# Nanobody design against a Clostridiaceae protein

The target was a small protein from Clostridiaceae, annotated as related to bacterial seryl-tRNA synthetase; its sequence may represent a single domain. The site consisted mostly of strands, with a loop alongside.

Target sequence: MKPKDQEVTYQIVKSLQVLSANDRGWTKEVNLVSWNGREPRIDIREWNHELNRMSKGMTLTREEATLLFKALQEHLEA

Starting nanobody: EVQLVESGGGLVQTGDSLRLSCAASGSDISNYLMAWFRQAPGKQRELVARVSSLGLTYYADFAKVRFTISRDTAKQTVYLQMSSLRPEDTAVYYCAVFGGPKSYWGQGTQVTVSS

In silico complex, binder last:
Amino acid sequence: MKPKDQEVTYQIVKSLQVLSANDRGWTKEVNLVSWNGREPRIDIREWNHELNRMSKGMTLTREEATLLFKALQEHLEA
Amino acid sequence: EVQLVESGGGLVQTGDSLRLSCAASGSDISNYLMAWFRQAPGKQRELVARVSSLGLTYYADFAKVRFTISRDTAKQTVYLQMSSLRPEDTAVYYCAVFGGPKSYWGQGTQVTVSS
């Protein structure tokens, strides 16, 4: 049983894509992340895995991810 | 609980090719981001390449043309194919697996490129 304490817990359930990286060890990533033991959601944020740090980011519901996919498809394939 | 073992390093000449392997044991790493890093003497460790669980890759600028990262999920193994090697590629190469919040690192394999 893992402890639950004062801080947010998370699990990167699946790595999907690395969008970019800089020379200071930060990567912009798309992952499936479970926050506080909740059902995994699409998550977009920067990570520094060497330092075990993360930026602020955005989680997307299934509906939001579907809408984002459609918008990007239309724009990039037009 | 994940152990990573790199192999495939050695002494080669400028212009040669070399394939590094990193085998994982312990827990299944199929869903995790995998990466190669390198560290030359007196320098800080730097990213070489990353590959996602979907096989999608990202490369440092110096590696984009000459290096290819790939993974074999069935074998729990990640590879780094290096070509057109140069003396500045001389370093210890480390495999890493990022299973957030836990990260796992191998002990490294030496690559030495003579002129």
């Amino acid at each position: 049983m893992k402890p639950k304490d004062q801080e947010v817990t998370y699990q990167i359930v699946k790595s999907l894509q690395v969008l970019s990286a800089n020379d200071r060890g930060w990567t912009k990533e798309v992952n499936l992340v479970s926050w506080n033991g909740r059902e995994p959601r699409i998550d977009i944020r920067e990570w520094n895995h060497e330092l075990n740090r993360m930026s602020k980011g955005m989680t997307l519901t299934r509906e939001e991810a579907t809408l984002l996919f459609k918008a990007l498809q239309e724009h990039l394939e037009a | 609980e994940v152990q990573l073992v790199e192999s495939g390093g050695g002494l080669v000449q400028t212009g040669d090719s070399l394939r590094l392997s990193c085998a994982a044991s312990g827990s299944d790493i199929s869903n995790y981001l995998m990466a190669w890093f390198r560290q030359a003497p007196g320098k800080q460790r730097e990213l070489v390449a990353r590959v996602s669980s979907l096989g999608l890759t990202y490369y440092a600028d110096f590696a984009k043309v000459r290096f290819t990262i790939s993974r074999d999920t069935a074998k729990q193994t990640v590879y780094l194919q290096m070509s057109s090697l140069r003396p500045e590629d001389t370093a210890v190469y480390y495999c890493a697996v990022f299973g957030g919040p836990k990260s796992y690192w191998g002990q490294g394999t030496q690559v030495t490129v003579s002129s």

All structures and binding outcomes here were predicted by a model, not measured. Residues are numbered sequentially along each chain, without an antibody numbering scheme.

Initially, the nanobody's CDR1 and CDR2 loops lay along target residues Lys14 to Ala21, while CDR3 met target Tyr10 to Ile12 and His49. The framework reached target Glu50. Every mutation was made in the nanobody, and each design was compared with its parent, the best design up to then.

## 1. Position 101

Serine in place of Pro101, in CDR3, was predicted to be beneficial. Serine stayed against target Tyr10, and hydrogen bonds from the nanobody's Leu33, Ser53 and Gly99 disappeared, so the contacts did not explain the gain. Removing proline's ring may have let the loop relax. This design became the parent.

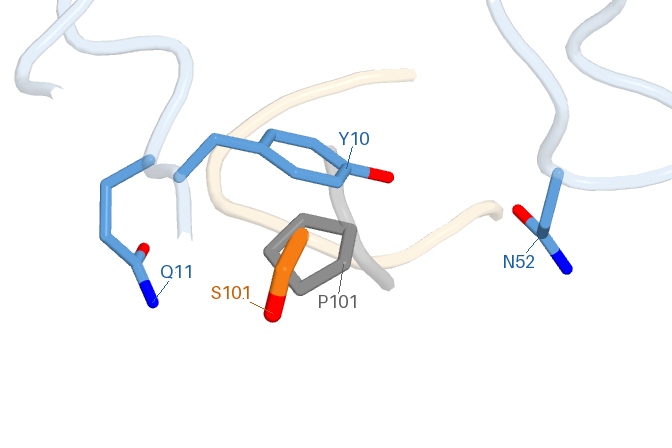
Serine in place of Pro101 near target Tyr10, Gln11 and Asn52, with the old side chain gray, the new one orange and target residues blue. Here and below, any dashes link polar atoms that lie close in one sampled model; the discussion ignores those that don't recur across predictions.

## 2. Position 31

With tryptophan in place of Asn31, in CDR1, the design came out far behind in the prediction. Tryptophan kept both the contact with target Lys14 and the backbone hydrogen bond to target Ser15. The nanobody's Ser53 lost touch with Lys14, a small change for so large a drop.

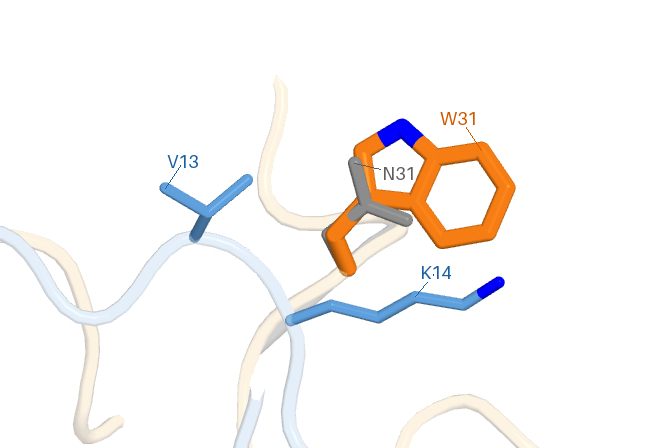
Tryptophan in place of Asn31, beside target Val13 and Lys14.

## 3. Positions 29, 101 and 102

Valine in place of Ile29, glycine in place of Ser101 and arginine in place of Lys102 made binding far less likely, by the model. No reliable binding arrangement emerged. Of these CDR1 and CDR3 residues, only Ser101 had steadily touched the target, at Tyr10. Glycine may have loosened CDR3, but no mutation was isolated.

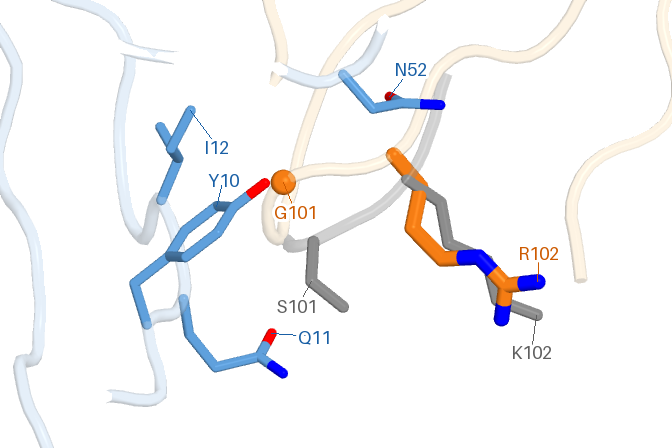
Glycine at 101 and arginine at 102, overlaid on the parent's pose near target Tyr10, Gln11, Ile12 and Asn52.

## 4. Positions 31, 52 and 54

Leucine in place of Asn31, isoleucine in place of Ser52 and aspartate in place of Leu54 were together predicted to be strongly deleterious. The model could not place the nanobody with confidence. In the parent's CDR2, Ser52 had hydrogen-bonded to the backbone of target Leu16, and Leu54 had rested against that residue. Isoleucine lacks the hydroxyl, and aspartate would bring charge to a hydrophobic contact; either could have hurt.

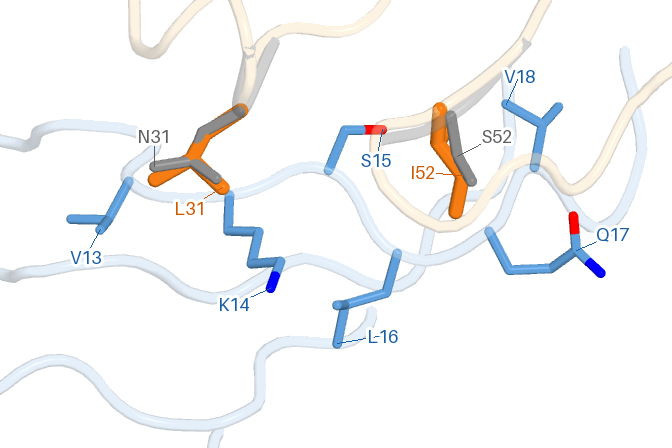
Isoleucine at 52 and leucine at 31, overlaid on the parent's pose along target Val13 to Val18.

## 5. Position 56

Isoleucine in place of Leu56, in CDR2, was far inferior by the score. It still met target Gln17, but the nanobody's Ser52 lost its packing against target Leu16, and its Tyr58 lost target Leu19. Isoleucine branches closer to the backbone than leucine, which may have disturbed these neighbors.

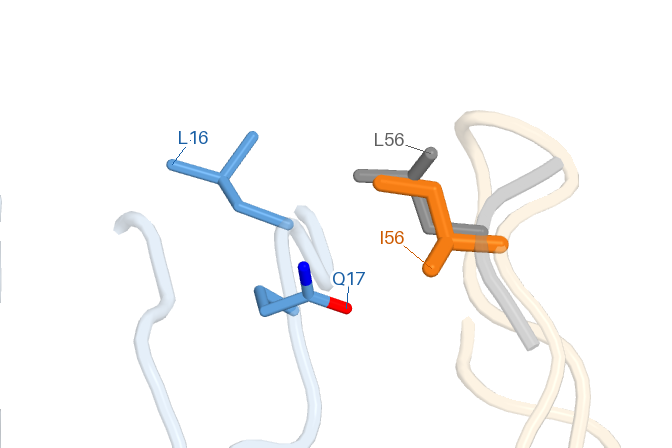
Isoleucine in place of Leu56, beside target Leu16 and Gln17.

## 6. Position 103

Isoleucine in place of Ser103, in CDR3, came out behind in the prediction. Serine had hydrogen-bonded to the backbone of target His49, whereas isoleucine only grazed His49 and Glu50. Giving up a polar bond for so little packing probably accounted for the loss.

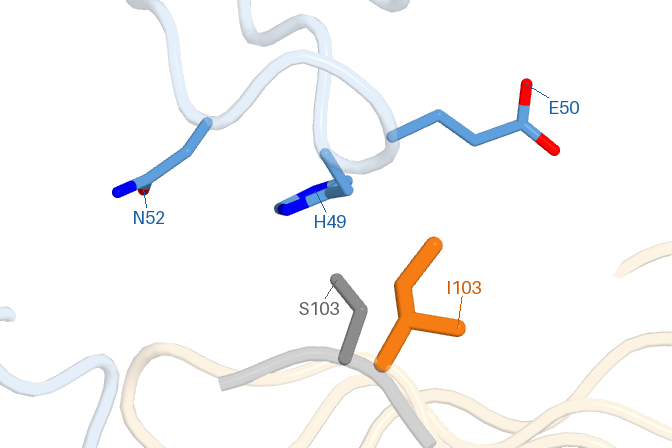
Isoleucine in place of Ser103, near target His49, Glu50 and Asn52.

## 7. Positions 31, 98 and 103

The next design had alanine in place of Asn31, histidine in place of Phe98 and phenylalanine in place of Ser103. By the model, it was much less likely to bind. Alanine preserved the old contacts, and histidine added a hydrogen bond to target His49. Phenylalanine leaned on target His49 and Glu50 but lost serine's hydrogen bond, one possible cost. New nanobody contacts with target Ser15 did not compensate.

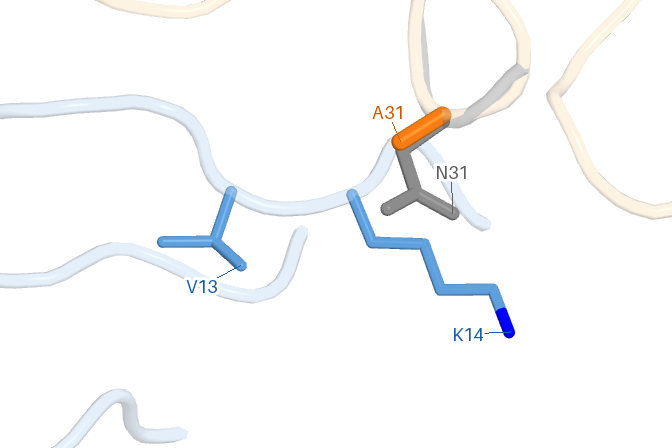
Alanine in place of Asn31, beside target Val13 and Lys14.

## 8. Positions 31, 50 and 58

Tryptophan in place of Asn31, tyrosine in place of Arg50 and isoleucine in place of Tyr58 came out ahead in the prediction. In CDR2, Tyr50 took over arginine's contacts with target Val18 and Thr27. Ile58 kept target Val18 and Ser20 but gave up Leu19 and Ala21, including a hydrogen bond. Uncharged, largely hydrophobic neighbors may have suited Val18 better.

Trp31 made the same contacts as in design 2, where it had fared badly alone, so the gain apparently needed at least one of its companions. All three were carried into the new parent.

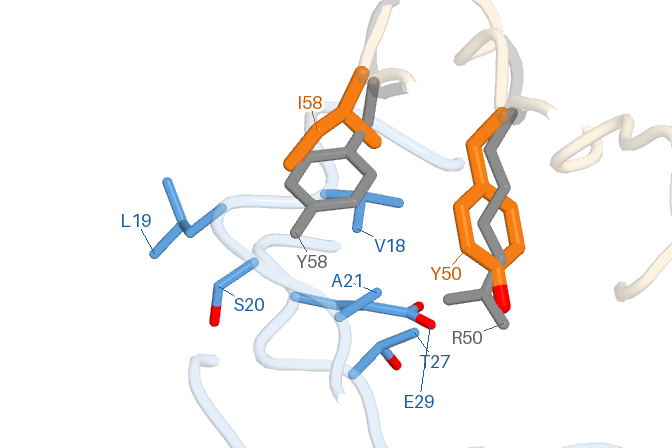
Isoleucine at 58 and tyrosine at 50, near target Val18 to Ala21, Thr27 and Glu29.

## 9. Positions 50, 58 and 100

Phenylalanine in place of Tyr50, glutamine in place of Ile58 and valine in place of Gly100 gave a design inferior by the score. Phenylalanine retained tyrosine's contacts. Glutamine hydrogen-bonded to the backbone of target Val18 and Leu19 but left Ser20. In CDR3, valine touched target Gln11 and lost glycine's backbone bond to target Ile12. The costs could not be separated.

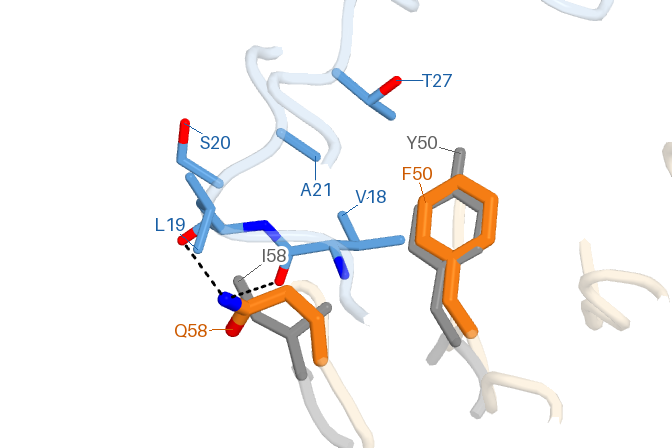
Glutamine at 58 and phenylalanine at 50, near target Val18 to Ala21 and Thr27.

## 10. Positions 50, 56 and 103

The model judged glutamine in place of Tyr50, valine in place of Leu56 and threonine in place of Ser103 strongly deleterious as a set. Glutamine hardly reached target Val18 and Thr27. Valine and threonine kept their predecessors' contacts, but the nanobody's Ser52 and Ile58 lost packing against target Ser15 and Ser20, respectively. The missing ring at 50 and another early-branching side chain at 56 were both plausible causes.

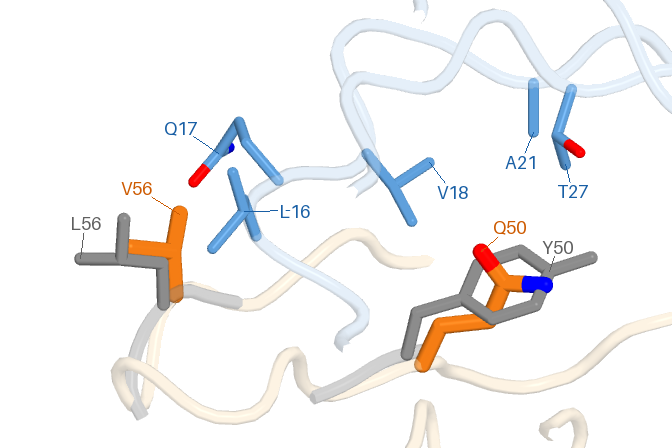
Glutamine at 50 and valine at 56, near target Leu16 to Val18, Ala21 and Thr27.

## 11. Position 32

Tryptophan in place of Tyr32, in CDR1, was predicted to be about neutral. Tyrosine had only brushed target Ile12, Val13 and Ser15; tryptophan hydrogen-bonded to the backbone of Ile12. The extra bond brought no clear advantage, and the parent stayed.

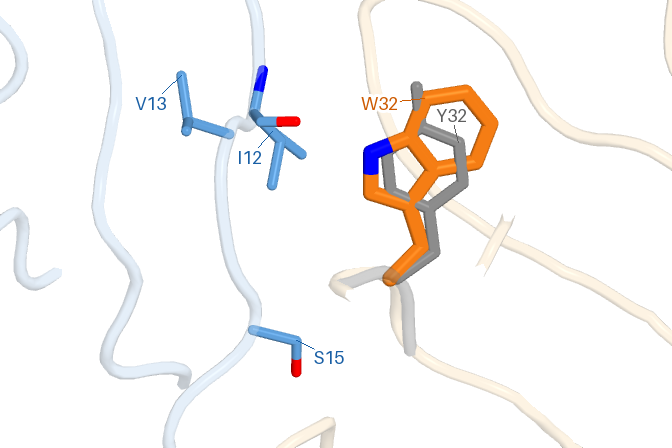
Tryptophan in place of Tyr32, near target Ile12, Val13 and Ser15.

## 12. Positions 53, 58 and 99

With alanine in place of Ser53, valine in place of Ile58 and tyrosine in place of Gly99, the design fell far behind in the prediction. In CDR2, alanine kept backbone bonding to target Ser15 and touched Lys14, but lacked serine's hydroxyl. The shorter valine held target Val18 and lost Ser20. Tyrosine found no consistent partner, so it may have constrained CDR3 for no return.

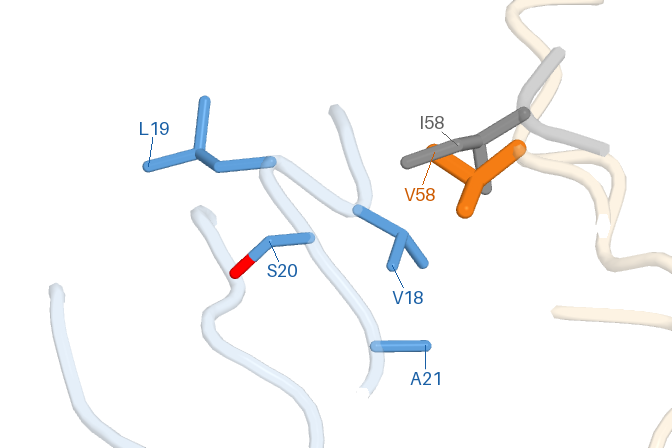
Valine in place of Ile58, beside target Val18 to Ala21.

## 13. Position 100

Tyrosine in place of Gly100 made the nanobody much less likely to bind, by the model. The backbone bond to target Ile12 survived, and contacts appeared with target Gln11 and, elsewhere, Ser15. These gains did not explain the result. Since valine here had also been part of a losing design, CDR3 may have needed glycine's backbone freedom.

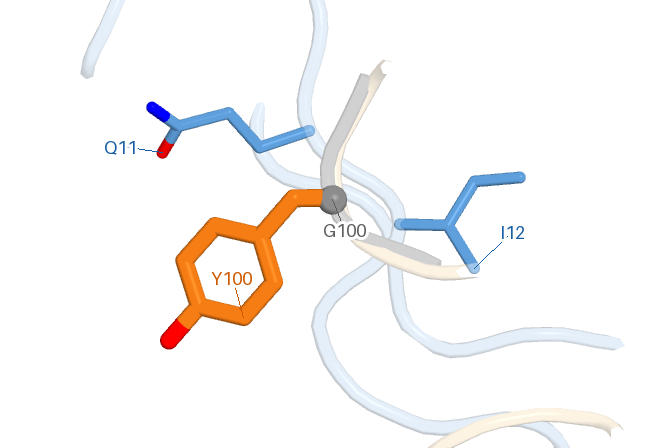
Tyrosine in place of Gly100, beside target Gln11 and Ile12.

## 14. Positions 31, 33 and 52

Tyrosine in place of Trp31, valine in place of Leu33 and glycine in place of Ser52 proved far inferior by the score. Tyrosine matched tryptophan's contacts, but valine in CDR1 scarcely reached target Val18, and glycine lost the hydrogen bond to target Leu16. The nanobody's Ser53 also lost its backbone pairing with target Ser15. Shortening two side chains probably loosened the fit along this strand.

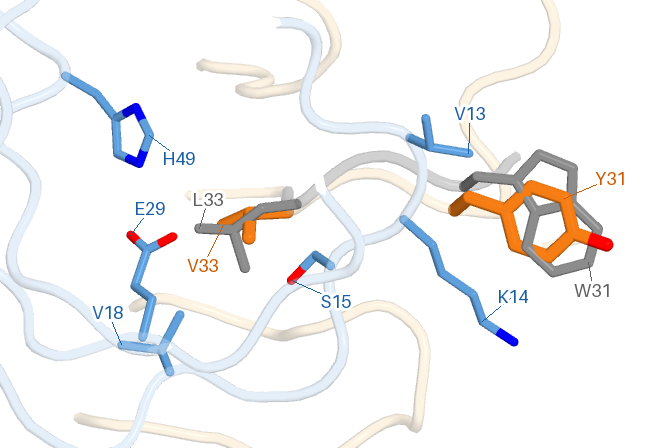
Tyrosine at 31 and valine at 33, with target Val13 to Ser15, Val18, Glu29 and His49.

## 15. Positions 53, 56 and 58

Asparagine in place of Ser53, isoleucine in place of Leu56 and tyrosine in place of Ile58 were predicted to be highly deleterious. The nanobody shifted on the target. Asparagine bonded to target Gln17 instead of Ser15, isoleucine had no lasting contact, and tyrosine merely skimmed target Ala21. The nanobody's Trp31 lost its bond to Ser15, and its Tyr50 left target Val18, suggesting that the loops had slipped out of register.

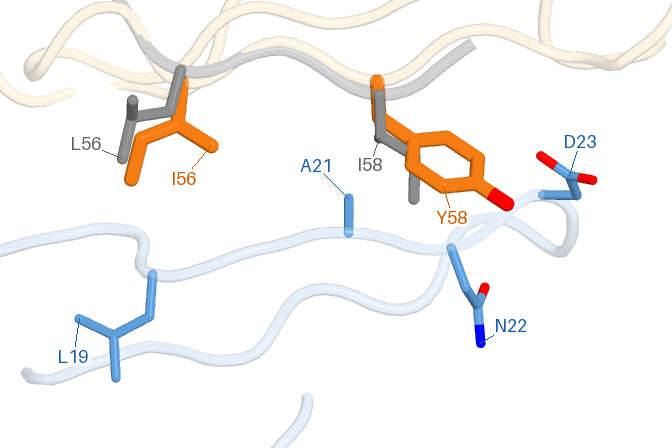
Tyrosine at 58 and isoleucine at 56, with the parent overlaid on the new pose near target Leu19, Ala21, Asn22 and Asp23.

## 16. Position 98

Leucine in place of Phe98, in CDR3, came out behind in the prediction. Leucine still touched target His49, but the nanobody's Ser101 lost target Tyr10, and added bonds to target Ser15 did not offset the change. A flat phenyl ring may have fitted histidine better and steadied the loop.

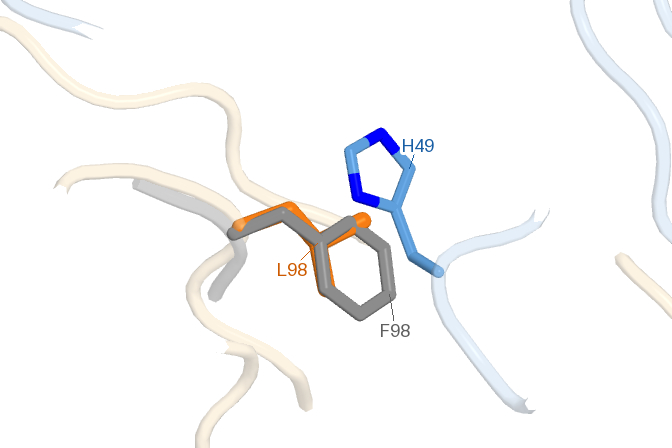
Leucine in place of Phe98, beside target His49.

## What the predictions favored

Design 8 was the best overall, carrying Trp31, Tyr50, Ile58 and Ser101. It came out far ahead of the start in the prediction, with a confidently modelled interface.

Final nanobody: EVQLVESGGGLVQTGDSLRLSCAASGSDISWYLMAWFRQAPGKQRELVAYVSSLGLTIYADFAKVRFTISRDTAKQTVYLQMSSLRPEDTAVYYCAVFGGSKSYWGQGTQVTVSS

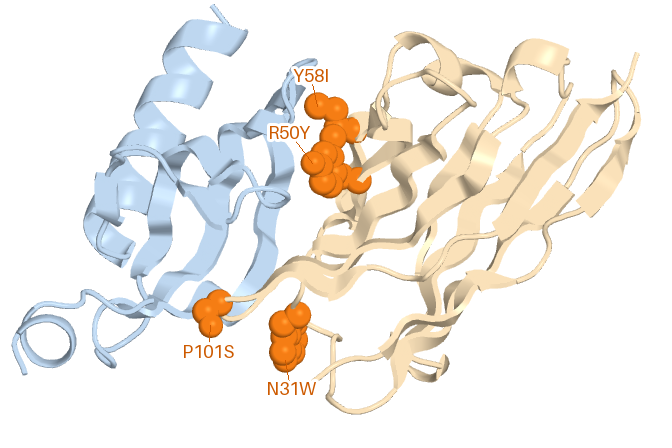
The final complex, with the target pale blue, the nanobody pale orange and side chains differing from the start as orange spheres.

The predictions favored a nanobody that hydrogen-bonded to the target's strand backbone: Trp31 and Ser53 to target Ser15, Ser52 to target Leu16, and Gly100 to target Ile12. Small serines and glycine seemed suited to this close approach, while tryptophan at 31 helped form a better design only with the changes at 50 and 58.

Around target Val18, the favored set was the nanobody's Leu33, aromatic Tyr50 and aliphatic Ile58, with Leu54 and Leu56 covering target Leu16 and Gln17. Target His49 was best served by a phenyl ring at 98 and a small hydroxyl side chain at 103, and target Tyr10 by serine at 101. Framework Arg45 formed a salt bridge with target Glu50, which Trp105 also touched, though neither was varied.

The predictions argued against early branching at 56, bulk at 100, hydrophobic replacements at 103 and, less directly, shortening 33 and 52. Extra hydrogen bonds alone were no guide to a better design.